Our starting design is a 63-residue helical minibinder, and its target is a RelE/ParE family toxin from a type II toxin-antitoxin system of Hyphomicrobiales.

Here is the starting design: SEDDDYDELSAEERRRRQILDLKHELAFLFELYRMAAREGISPDSARRVKRLMRKAKRLLRAV

And here is the target: MKLVWLARARANRTDAIAYIAGKNPRAALDQLDEIERQTDMLMDYPDMGRVGRKRGTRELVVNRTPFIIVYRLRPRAQRIEILHVLHGAQQWLPL

In silico complex, binder last:
């Protein structure tokens, strides 16, 4: 399956990593690397995330980071669409 | 929701916002690469940042 980062998720990723980079550029790179490596695994394992809070979505907890990736499967299009990057604390707040 | 509110933007406003977001992403990735290079960047990290920069440039041309 093909992995597609939608516009909102690209902006989320940029903002999340920029905040870290202001304090520790090495940590920002390490967390960006984990996000990219683990989201790339979705191409082989589209069901590895848990069932998400929004209908039709799944959530990948990105190990070794505070981030959660909200994504959805488009089987007919052979795509995985990344919708949001959330900080772990955000999943406790109402949508 | 906020996602539903995006349907109210004109096509021109959505395109303009997308252009600004991609330019911001590209500028950020370039700066991140420069900051990290001062501290010793691994070849794998450099390749990933450059890959993301190439993708952002391609999307910017397609808008």
């Amino acid at each position: 399956m093909k992995l597609v980062w939608l516009a909102r998720a690209r902006a989320n990723r940029t903002d999340a990593i920029a905040y870290i980079a202001g304090k520790n550029p090495r940590a920002a790179l390490d967390q960006l690397d984990e996000i990219e490596r683990q989201t790339d695994m979705l191409m082989d394992y589209p069901d590895m995330g848990r069932v998400g809070r929004k209908r039709g979505t799944r959530e990948l907890v990105v190990n070794r980071t505070p981030f959660i990736i909200v994504y959805r499967l488009r089987p007919r299009a052979q795509r995985i669409e990344i919708l949001h990057v959330l900080h772990g604390a955000q999943q406790w707040l109402p949508l | 929701s906020e996602d539903d509110d995006y349907d109210e933007l004109s096509a021109e406003e959505r395109r303009r916002r997308q252009i600004l977001d991609l330019k911001h992403e590209l500028a950020f990735l370039f700066e991140l690469y420069r900051m990290a290079a001062r501290e010793g960047i691994s070849p794998d990290s450099a390749r990933r940042v450059k890959r993301l920069m190439r993708k952002a440039k391609r999307l910017l041309r397609a808008v």

All the structures and outcomes we discuss are computed rather than measured.

The binder rests mainly against the target's helices. Along its second helix, E25 forms salt bridges with target R10 and R13, F28 lies over target T14, I17 and A18, and L32 and M35 meet target L29 and P25, respectively. On its third helix, R48 and R51 pair with target D33 and D40, while L52 leans on target L32 and E36.

Every change is made in the binder, and each design is built from and compared with the best so far, which we call the template.

## A36L

With A36L, the predicted binding outlook improves, and this design becomes the template. The alanine, on the second helix, only grazes target L29, whereas leucine reaches target P25, plausibly a good partner for a longer nonpolar side chain. The whole pose shifts too: among other differences, binder D7 gains a salt bridge to target R74, and binder S45 loses its hydrogen bond to target D33.

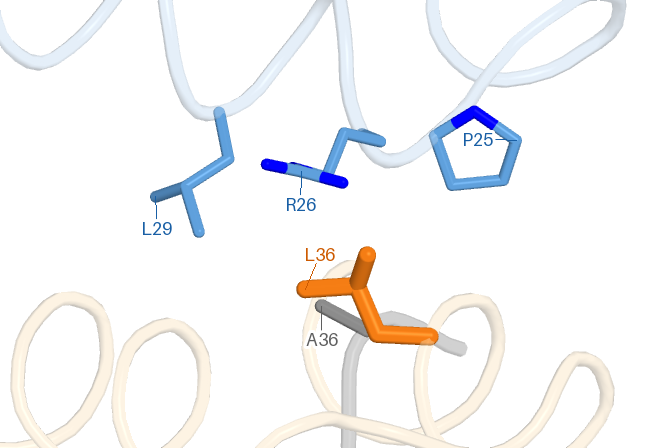
A36L is shown with the old side chain in gray, the new one in orange, and target P25, R26 and L29 in blue. Throughout, dashed lines are the polar contacts of just the one model drawn; the text counts only contacts that most of the models share.

## F28H

Against the template, F28H is predicted to be far worse, and we leave it behind. Phenylalanine covers target T14, I17 and A18, but with histidine the binder cannot be placed reliably. A smaller, more polar ring probably suits this largely nonpolar patch poorly.

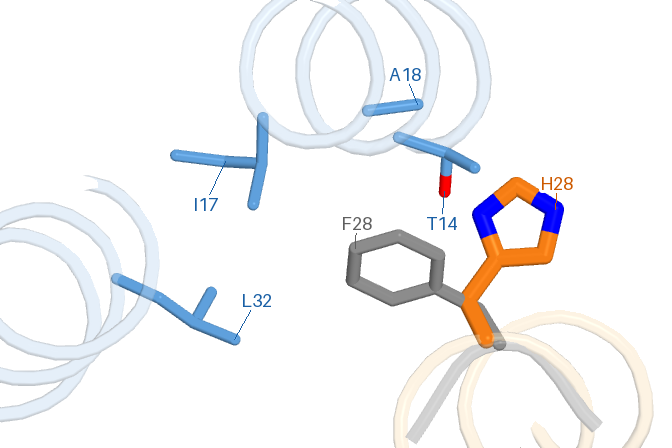
F28H is laid onto the earlier pose, beside target T14, I17 and A18.

## L36S

The computed consequence of L36S for complex formation is a large loss, so leucine stays. It rests on target P25, while the serine design finds no dependable pose. Since even alanine supports a pose, polarity may matter here as well as size.

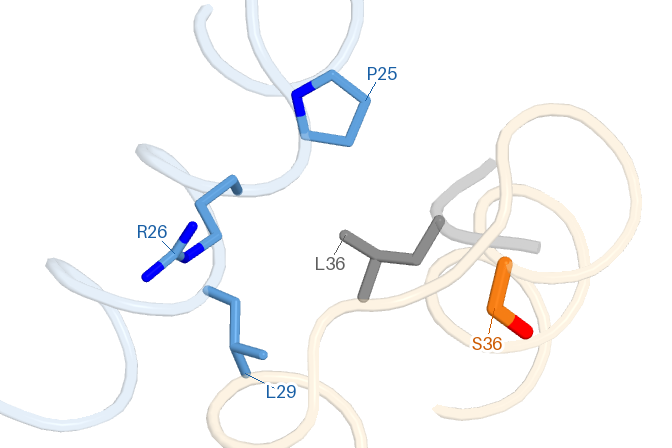
L36S is laid onto the earlier pose, near target P25, R26 and L29.

## L52H

Following L52H, the binder is predicted to bind far more strongly, giving us a new template. Histidine keeps leucine's packing against target L32 and E36 and adds a hydrogen bond to target D33. A ring that can both pack and donate a hydrogen bond seems well matched to this acidic stretch. Elsewhere, binder F28 now reaches target A21.

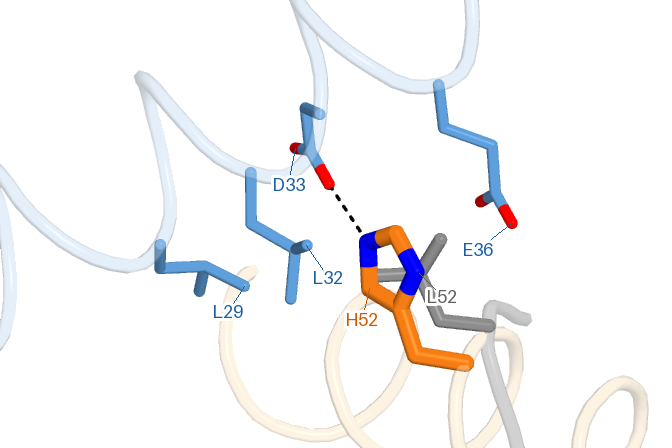
L52H appears with target L29, L32, D33 and E36.

## D3N + D21A

For D3N + D21A, the modelled outlook is positive, and both changes enter the template. On the first helix, position 3 gives up a salt bridge to target K54 and its contacts with target H84, merely brushing target R72 and L83. On the second, position 21 stays against target R10 and adds target A7, while binder Q18 gains contact with target W5 and A7, and binder H24 with target A11. A small side chain may let the helices settle together, though we cannot credit either change alone.

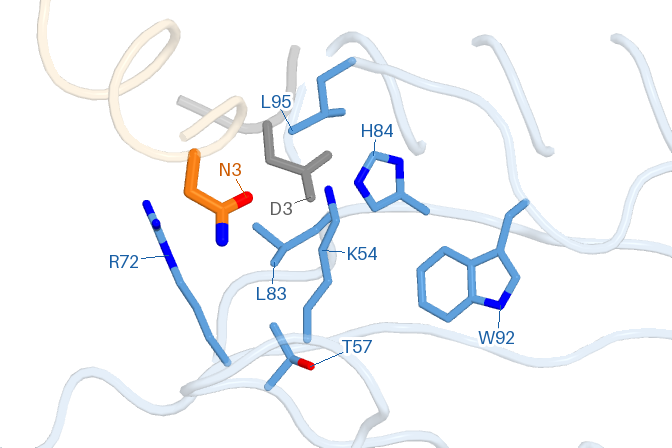
D3N appears with target residues including K54, R72, L83 and H84.

## R51D

R51D is computed to be about equivalent to the template, which stays as it is. In the current pose, this third-helix arginine pairs with target D33, whereas aspartate makes no lasting contact. That salt bridge looks dispensable, perhaps because binder R48 and H52 also engage target D33.

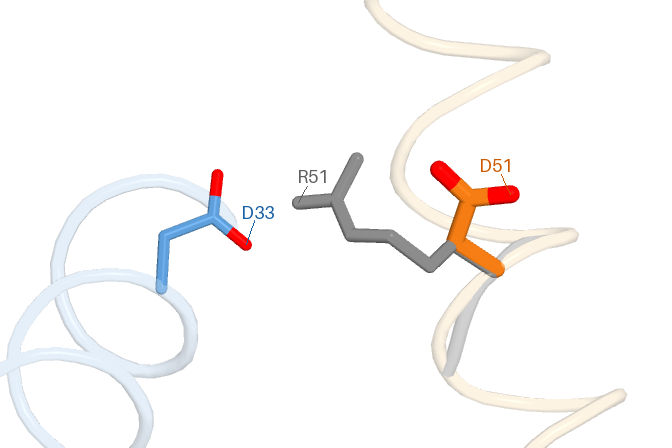
R51D is shown with target D33.

## E39L + L59Y

E39L + L59Y makes no clear difference to predicted complex formation and is not kept. Position 39, late in the second helix, stays on target P25 and adds a backbone hydrogen bond to target R26. Position 59, on the third, skims target R10 either way. Binder H24 loses contact with target A11, so small effects may cancel.

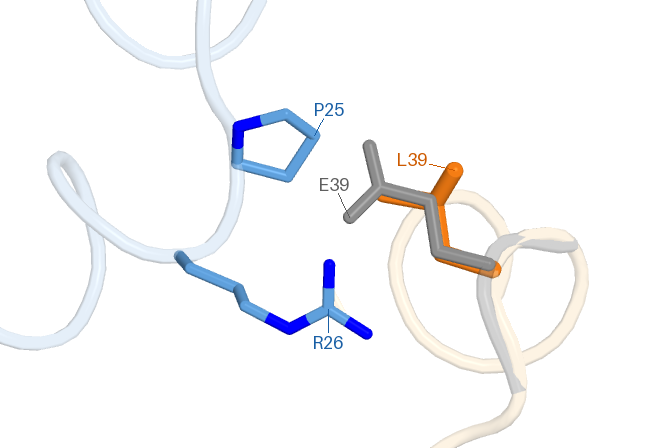
E39L is shown beside target P25 and R26.

## R51V

Following R51V, binding is expected to be about as strong as before, and the template stands. Valine drops the salt bridge to target D33 and offers no stable replacement, again suggesting that the charge here contributes little.

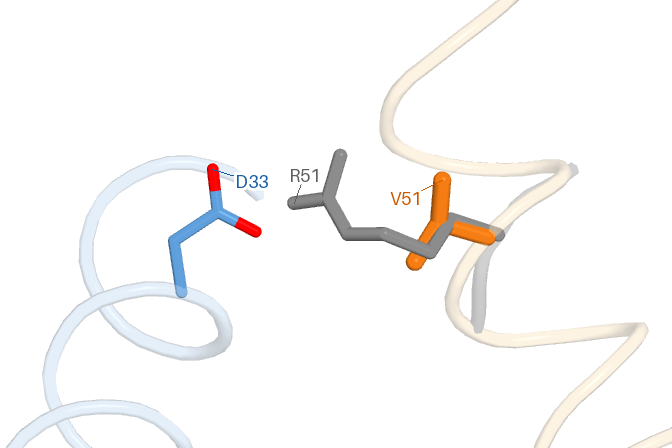
R51V appears with target D33.

## N3E

The predicted outlook for N3E is neutral, so asparagine remains. Where it hardly reaches target R72 and L83, glutamate pairs with target K54, rests on target L83 and hydrogen-bonds to target H84. Restoring an acid changes little, which hints, without proving it, that D21A drives the earlier gain.

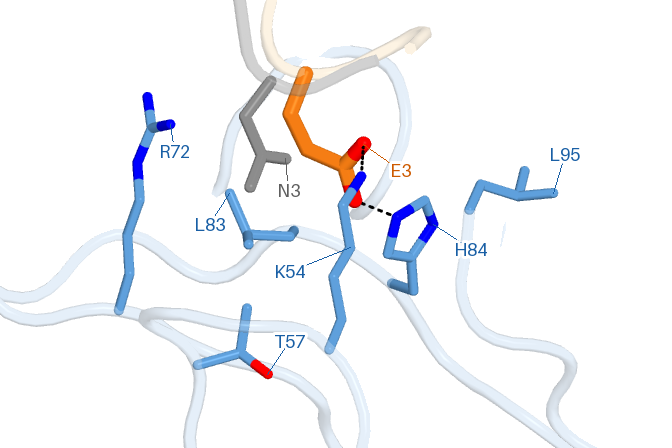
N3E appears with target residues including K54, R72, L83 and H84.

## N3R + E25D

N3R + E25D comes out about level with the template in the predictions and is set aside. Arginine loses position 3's already faint contacts. The shorter acid at 25 preserves the salt bridges to target R10 and R13 and adds a hydrogen bond to target T14, while binder H24 leaves target A11. Either acid appears to suit these arginines.

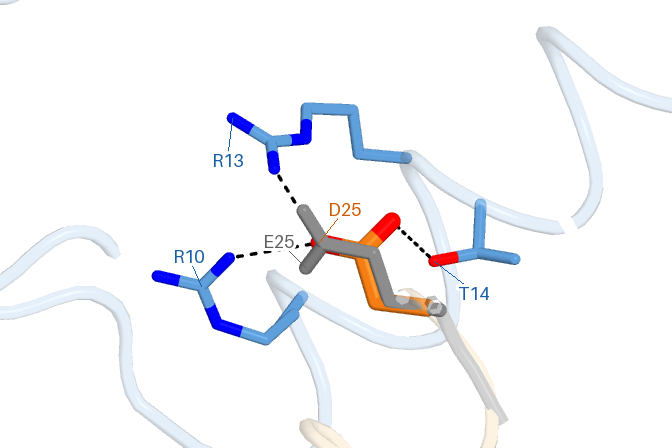
E25D is shown with target R10, R13 and T14.

## E2Y + V49N

For E2Y + V49N, modelled complex formation is essentially unchanged, and we keep neither. Near the binder's N-terminus, tyrosine settles on target H84, where glutamate has no regular partner. On the third helix, asparagine loosens valine's contact with target L29. These effects may offset each other, or both may be minor.

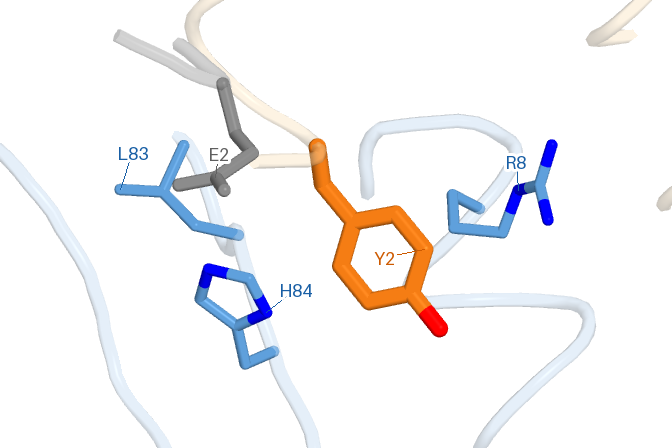
E2Y is shown near target R8, L83 and H84, with the old binder laid onto the new pose.

## K55R

After K55R, predicted binding is about as strong as before, so lysine stays. Either side chain reaches from the third helix to form salt bridges with target E36 and D40. The charge is conserved, and arginine's extra packing against target E36 apparently adds little.

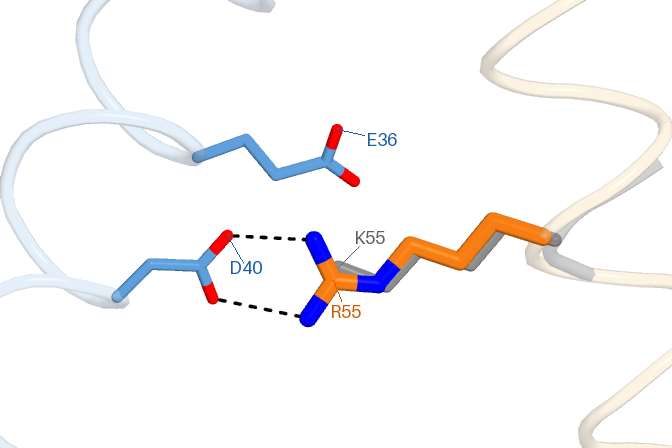
K55R appears with target E36 and D40.

## H24Y

H24Y has a neutral computed outlook and is not carried forward. On the second helix, both rings lie against target A11 and T14 and hydrogen-bond to target D15. Tyrosine also presses against that aspartate, but seems to do much the same job.

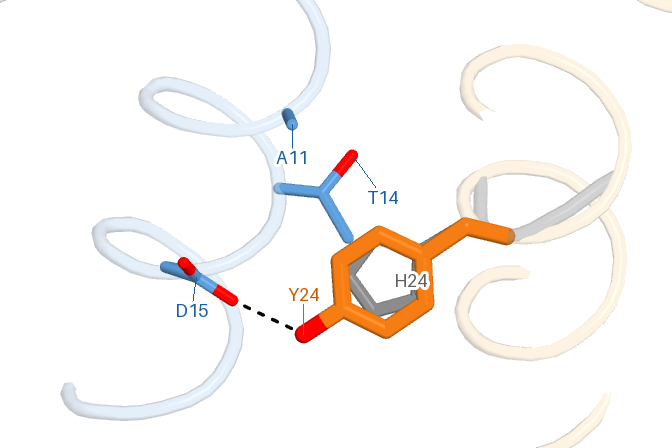
H24Y is shown with target A11, T14 and D15.

## E25W + L36I

Relative to the template, E25W + L36I is predicted to be worse and is dropped. Tryptophan trades the salt bridges to target R10 and R13 for packing against target R13 and L32. Isoleucine keeps target P25 but exchanges target R26 for L29. Farther away, binder N3 gains contacts while binder D7 and Q18 lose some. Lost charge pairing is a plausible cause, but neither change is tested alone.

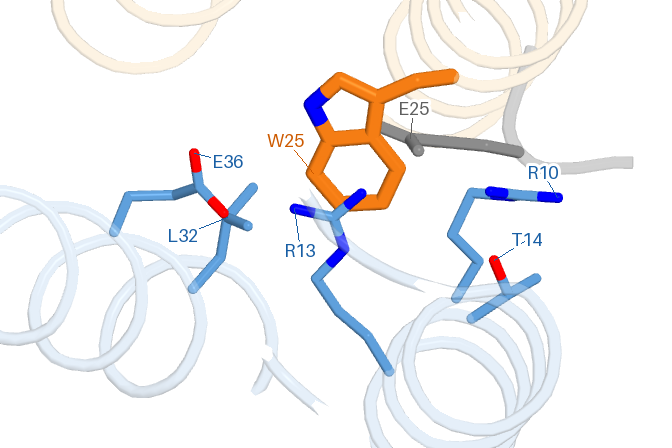
E25W appears with target residues including R10, R13 and L32.

## L22I

L22I brings neither a clear gain nor a loss in predicted complex formation, and leucine remains. This second-helix leucine rests against target R10, which isoleucine only brushes, suggesting that close packing here is not essential.

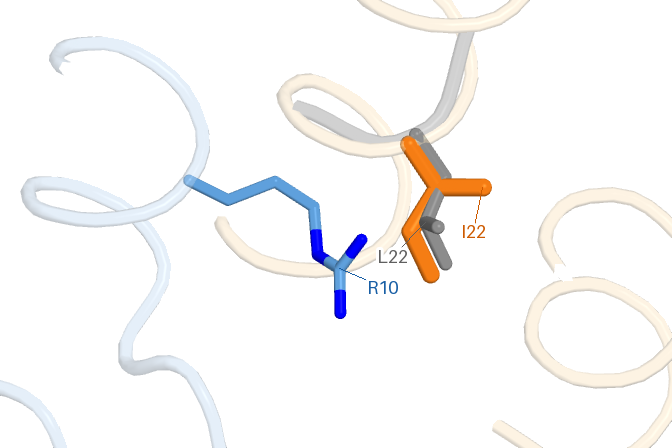
L22I is shown beside target R10.

## S45E

Following S45E, we expect about the same binding strength, and the template holds. Serine, early in the third helix, scarcely meets target L29. Glutamate lies against it and forms a salt bridge with target R26, which also gains a backbone hydrogen bond from binder G40. The contacts do not explain the lack of improvement.

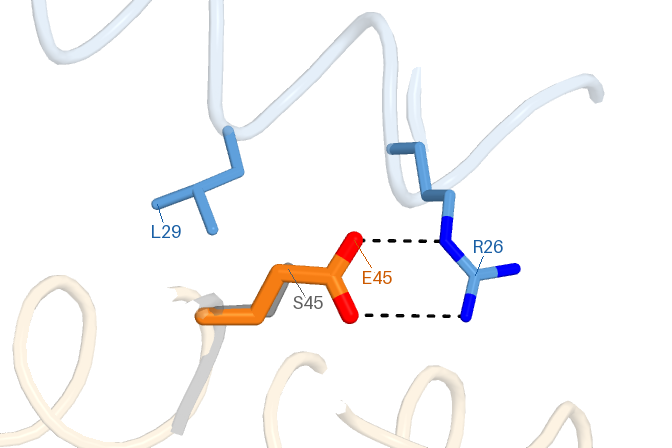
S45E appears with target R26 and L29.

## What this target wants

The best design overall carries D3N + D21A + A36L + L52H and ranks far above the start, with a confidently predicted interface.

Here is its sequence: SENDDYDELSAEERRRRQILALKHELAFLFELYRMLAREGISPDSARRVKRHMRKAKRLLRAV

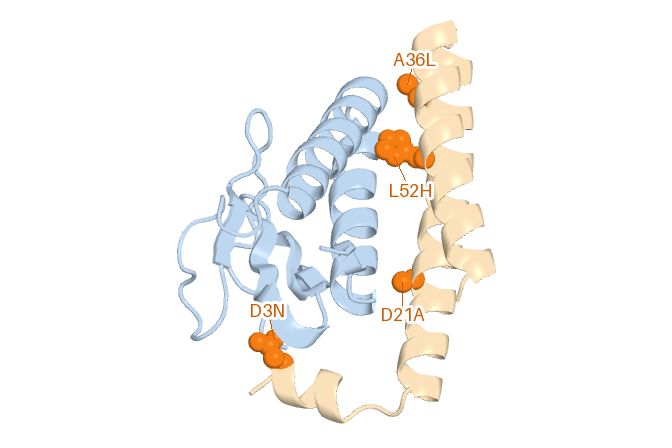
The whole final complex shows the target in pale blue and the binder in pale orange, with side chains that differ from the start as orange spheres.

The predictions favor a nonpolar strip on the binder's second helix, where F28, L32, M35 and L36 cover the target's surface from T14 to L29. They also favor histidine at binder position 52, packing against target L32 and hydrogen-bonding to target D33 and E36.

Around that core, the best design matches charges: an acid at binder 25 faces target R10 and R13, binder D7 meets target R72 and R74, and binder R48 and K55 face the target's acids from D30 to D40. Alanine at binder 21 fits against target A7 and R10, though its benefit is inferred from a paired change.

The predictions argue against histidine at binder 28 and serine at 36 and, less cleanly, against replacing the acid at 25 with a bulky ring. Binder 51 is tolerant, and extra salt bridges from binder 3 or 45 bring no predicted gain. So protect the nonpolar strip, and offer the acidic patch a side chain that can both pack and hydrogen-bond.